Point mutations in a minibinder against ribosomal RNA small subunit methyltransferase G

A phenylalanine on a loop, set between a helix and the edge of a β-sheet, marked the binding site on ribosomal RNA small subunit methyltransferase G from Bacilli. All structures and effects on binding described here were computed, so they are plausible estimates and not measurements.

Target sequence: MTVEWLAEQLKEHNIQLTETQKQQFQTYYRLLVEWNEKMNLTSITDEHDVYLKHFYDSIAPSFYFDFNQPISICDVGAGAGFPSIPLKIMFPQLKVTIVDSLNKRIQFLNHLASELQLQDVSFIHDRAETFGKGVYRESYDVVTARAVARLSVLSELCLPLVKKGGQFVALKSSKGEEELEEANLQLVC

Starting minibinder, 66 residues: MEFLKKYKDAKKIVIFMYRKEYLREFKKNPKLLDLLKKELGVSPNAPIEVEEDKKYALIFIAVPYQ

In the starting model, the binder's first strand paired with the target backbone from Gly165 to Lys172. Binder Ile15 lay against the loop phenylalanine, target Phe65, and binder Met17 reached Ala60, Pro61 and Tyr64 on the target helix. Binder Lys12 formed a salt bridge with target Glu138. Each variant was compared with the parent sequence, meaning the best design at that point.

F16L, in the first strand, scored above the starting sequence. Phe16 had rested against target Leu151 and Ala170, whereas leucine kept only Leu151, and binder Leu58 and Phe60 lost contact with target Phe65. These losses did not explain the gain. The mutation was carried forward.

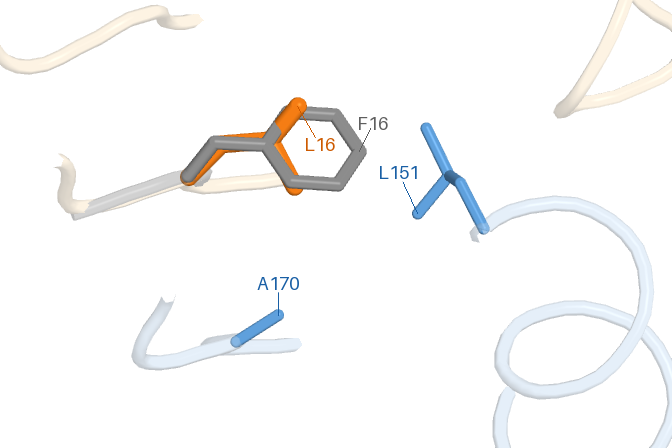
F16L beside target Leu151 and Ala170, with the old side chain in gray, the new one in orange and target residues in blue. The close-ups each come from a single predicted structure, whose polar contacts are dashed; the text counts only contacts that most of the models share.

F26Y, in the second helix, scored above its parent and was also retained. Neither ring had a stable target contact in this background, but the pose moved. Binder Lys11 gave up its backbone hydrogen bond to target Gly165 and took over from Lys12 the bonds to target Glu138 and the Leu159 backbone. The first strand had slipped by one residue, placing binder Val14 against target Phe65 and binder Leu16 against the target helix. This new register may have accounted for the gain, although how the added hydroxyl favored it was unclear.

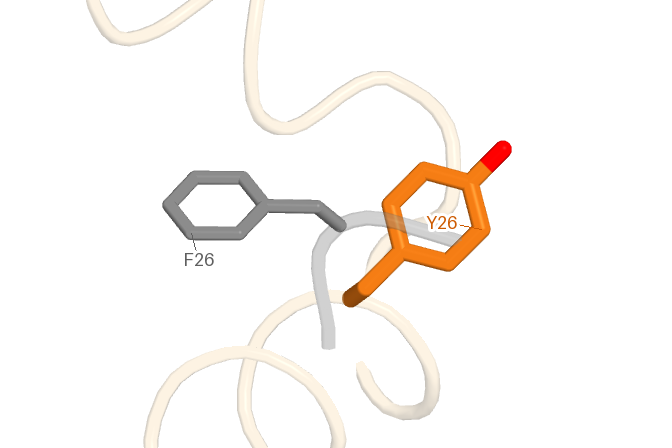
F26Y, with no target residue near enough to be drawn.

E21D, also in the second helix, scored level with the new parent sequence. Glutamate had only grazed target Ser173 and Ser174, while the shorter aspartate formed a hydrogen bond to Ser174. Such a bond may gain little when it must compete with water.

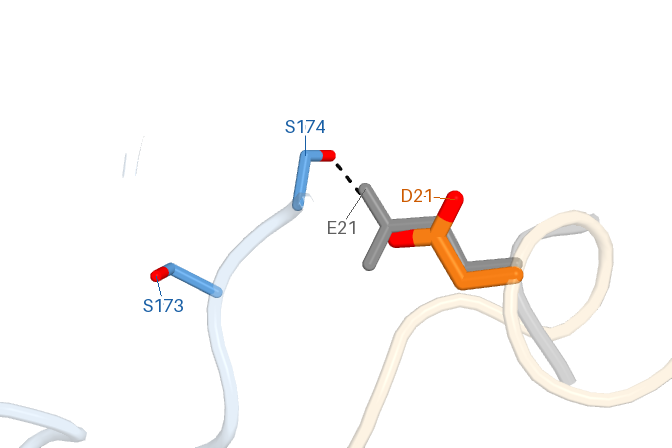
E21D beside target Ser173 and Ser174.

E21K scored below the parent. Lysine made no lasting target contact, and the pose shifted so that binder Lys11 and Lys12 returned to their starting partners. The charge reversal may therefore have acted indirectly, by disfavoring the newer pose.

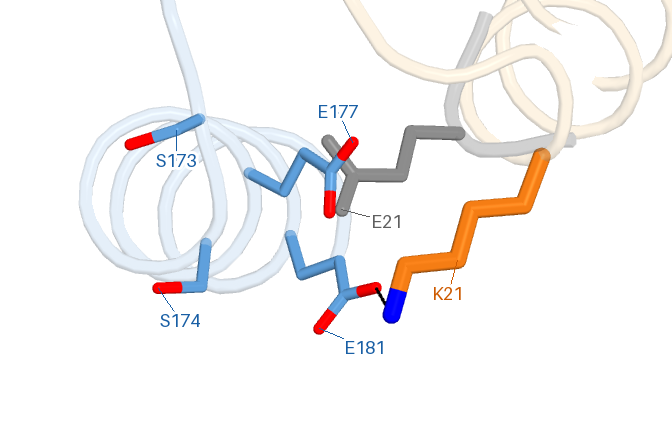
E21K with target Ser173, Ser174, Glu177 and Glu181.

With E39T, in the third helix, the score was essentially unchanged. Threonine gave up the glutamate's hydrogen bond to the backbone of target Leu151 and merely brushed Ser152, suggesting that the bond contributed little.

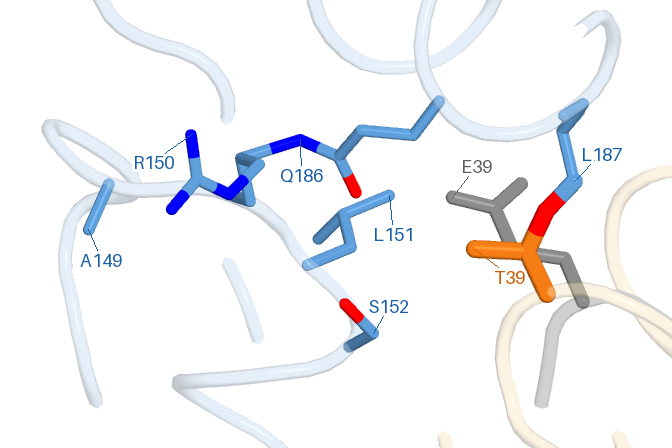
E39T near target Arg150, Leu151, Ser152 and Leu187.

E21Q scored about the same as the parent. Glutamine skimmed target Lys172 and Ser173, much as glutamate had skimmed Ser173 and Ser174. A negative charge thus seemed unnecessary here, and its loss alone could not explain the lysine result.

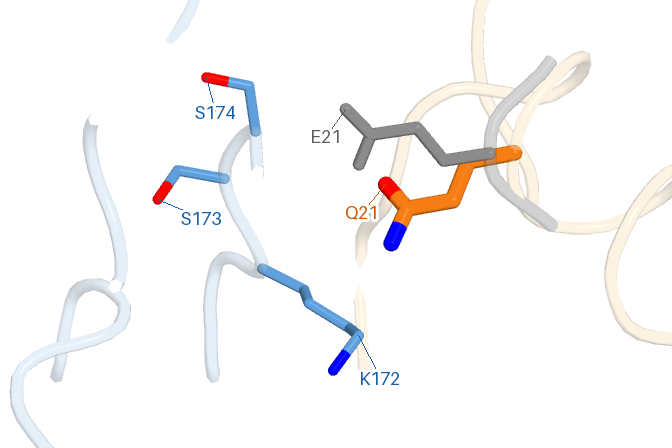
E21Q beside target Lys172, Ser173 and Ser174.

The reversion L16F scored on a par with the parent, so leucine stayed. In the shifted register, both residues nestled against target Ala60, Pro61 and Tyr64 and made backbone hydrogen bonds with Ala170 and Lys172. Phenylalanine also reached target Leu171, and binder Leu58 regained target Phe65. Leucine's earlier advantage apparently depended on the earlier background, in which this position faced a different surface.

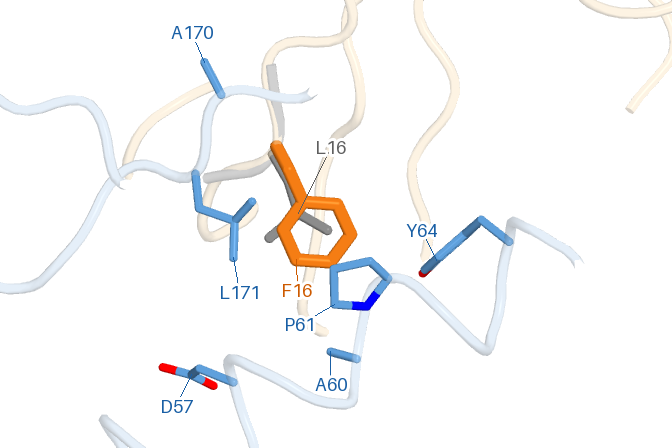
L16F among target Ala60, Pro61, Tyr64, Ala170 and Leu171.

D34N, in the third helix, made no appreciable difference to the score. Neither aspartate nor its neutral amide engaged the target consistently. A hydrogen bond appeared between the backbone of binder Leu40 and target Ser155, without evident benefit.

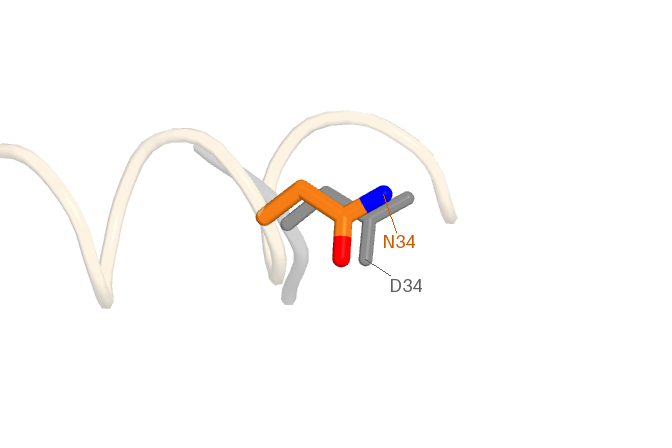
D34N, with no target residue within drawing distance.

L4E, in the first helix, scored alongside the parent. Leucine's nonpolar contact with target Phe65 was replaced by a hydrogen bond to target Gln167. The two interactions may have been of similar value, or both minor.

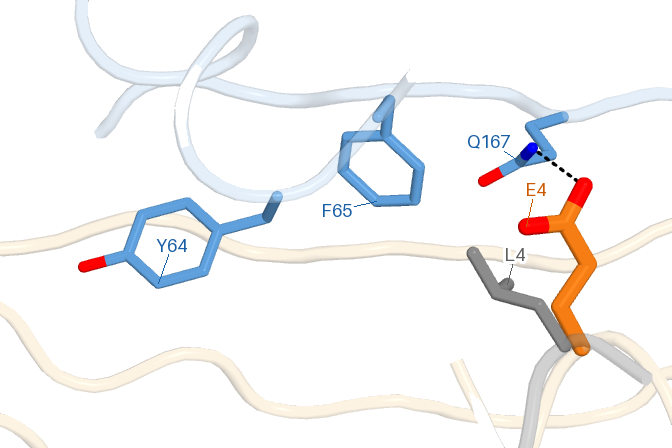
L4E with target Tyr64, Phe65 and Gln167.

The score also held steady with I15L, in the first strand. Both isomers leaned on target Leu151, which gained a contact with binder Glu39 as well. This nonpolar patch appeared indifferent to where the side chain branched.

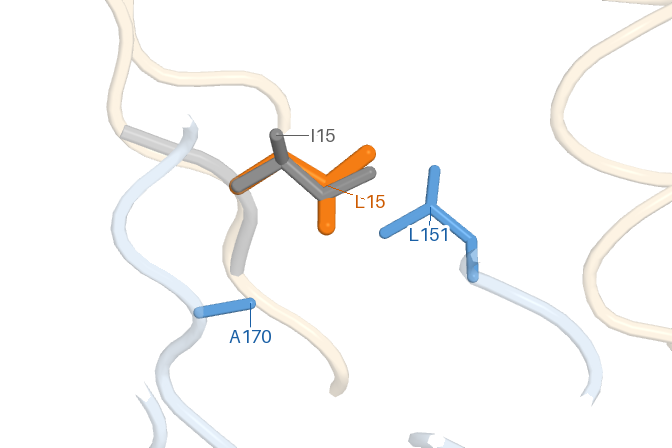
I15L beside target Leu151 and Ala170.

K55I, in the loop before the third strand, scored far below the parent. Lysine had lain against target Tyr56, whereas isoleucine scarcely reached target Ala60. The pose shifted, separating binder Leu16 from target Ala60 and binder Tyr56 from target Tyr56, and breaking the hydrogen bond between binder Asp53 and target Tyr64. Lysine's long, flexible chain can lie along an aromatic ring, and a short, β-branched replacement probably could neither do so nor preserve the loop's fit against the helix.

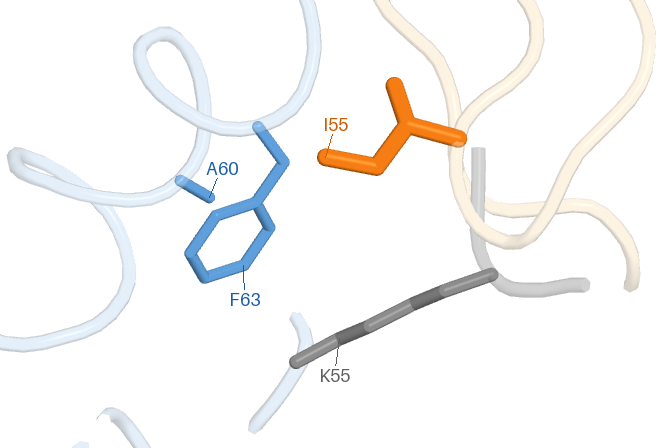
K55I near target Ala60 and Phe63, with the old binder superimposed on the new pose.

A10Y, in the loop before the first strand, scored neither above nor below the parent. Tyrosine, like alanine, made only glancing contact with target Gly165 and Gly166, so the ring apparently found no pocket to fill.

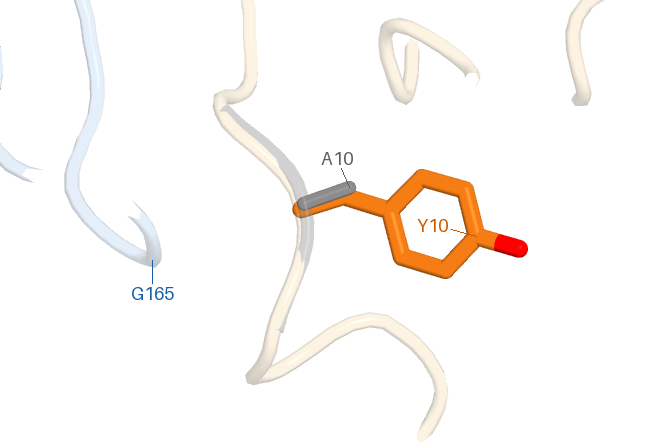
A10Y beside target Gly165.

Y56W, in the third strand, roughly matched the parent's score. The binder's tyrosine had contacted target Tyr56 and Ala60 and formed a hydrogen bond to Asp57. Tryptophan lost that bond and settled against target Asp57, Ala60 and Tyr64, its broader ring perhaps making up the difference.

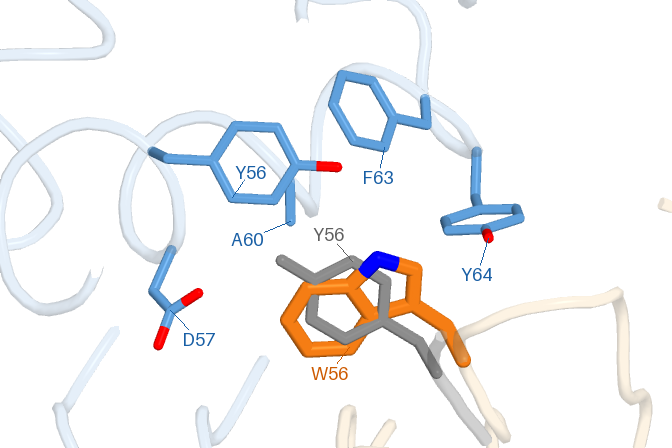
Binder Y56W among target Tyr56, Asp57, Ala60, Phe63 and Tyr64.

D9S, in the loop before the first strand, left the score about where it was. Aspartate had lightly touched target Lys164 and Gly165, while serine formed a main-chain hydrogen bond with Gly165. Extending the backbone pairing at this end seemed to add little.

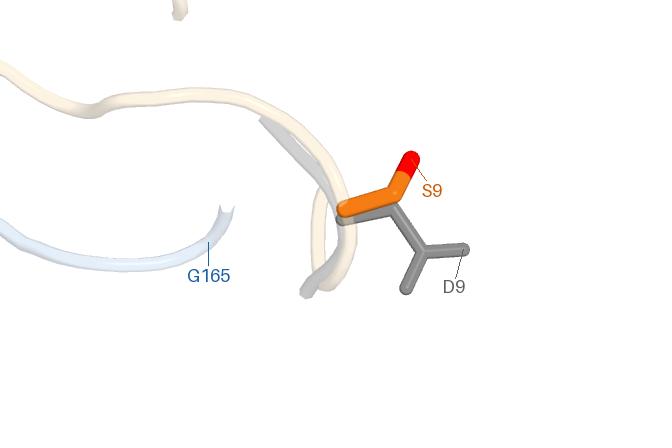
D9S beside target Gly165.

E39D scored comparably to the parent. The shorter acid lost the hydrogen bond to the backbone of target Leu151 and only grazed Ser152. As with threonine, the bond appeared dispensable.

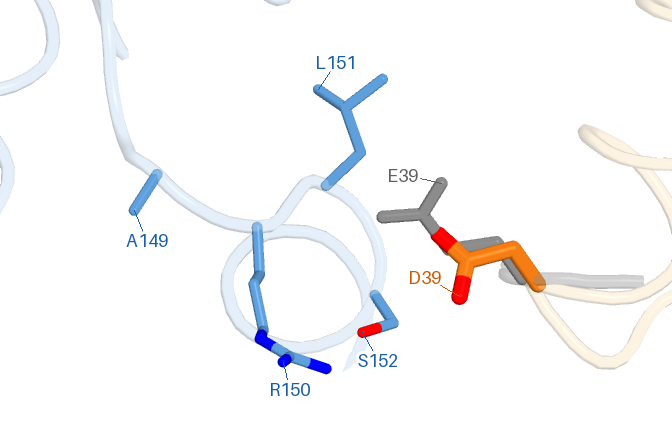
E39D near target Ala149, Arg150, Leu151 and Ser152.

V14L, in the middle of the first strand, scored far below the parent. Valine had fitted against target Phe65 and Val169 while its backbone paired with Phe168 and Ala170. Leucine instead met target Leu159 and Phe168, the partners of binder Ile13 in the parent, and binder Lys11 and Lys12 reverted to their starting contacts. The strand had apparently slipped back, possibly because leucine was too long for valine's place or less suited to a β-strand.

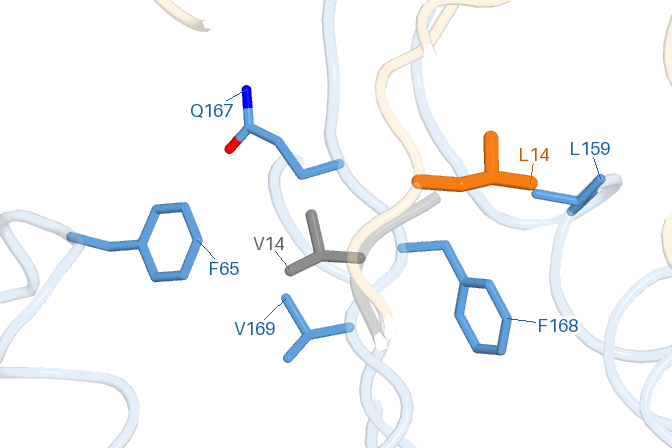
V14L among target Phe65, Leu159, Gln167, Phe168 and Val169.

The best design overall was F16L+F26Y, which scored far above the starting sequence and had a confidently predicted interface.

Final sequence: MEFLKKYKDAKKIVILMYRKEYLREYKKNPKLLDLLKKELGVSPNAPIEVEEDKKYALIFIAVPYQ

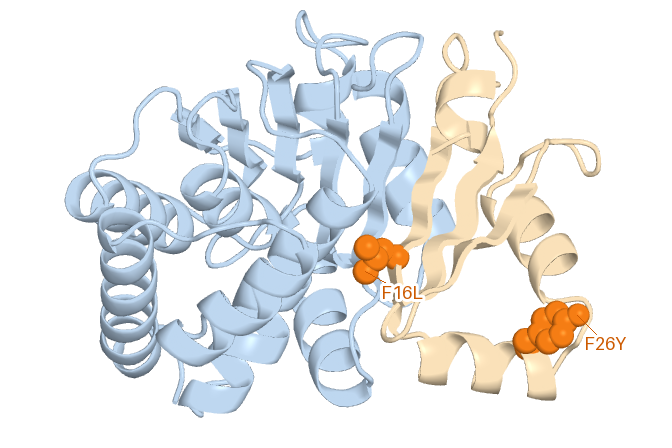
The final complex, with the target in pale blue, the binder in pale orange and the side chains of F16L+F26Y as orange spheres.

Taken together, the predictions favored a binder strand paired with target Gly166 to Lys172 through the backbones of binder positions 12, 14 and 16. On one face, they favored compact valine at 14 against target Phe65 and Val169, and leucine or phenylalanine at 16 against the target helix. On the other, binder Ile13 met target Leu159 and Phe168, and isoleucine or leucine at 15 covered target Leu151. Tyrosine at binder position 26 accompanied this register, in which binder Lys11 paired with target Glu138. Along the target helix, the preferred binder carried lysine at 55 and either tyrosine or tryptophan at 56.

The mutations to avoid for predicted binding were leucine at 14, isoleucine at 55 and, less severely, lysine at 21, each of which moved the pose. The substitutions tried at binder positions 4, 9, 10, 34 and 39 were tolerated, but added hydrogen bonds at the margins of the interface brought no predicted advantage.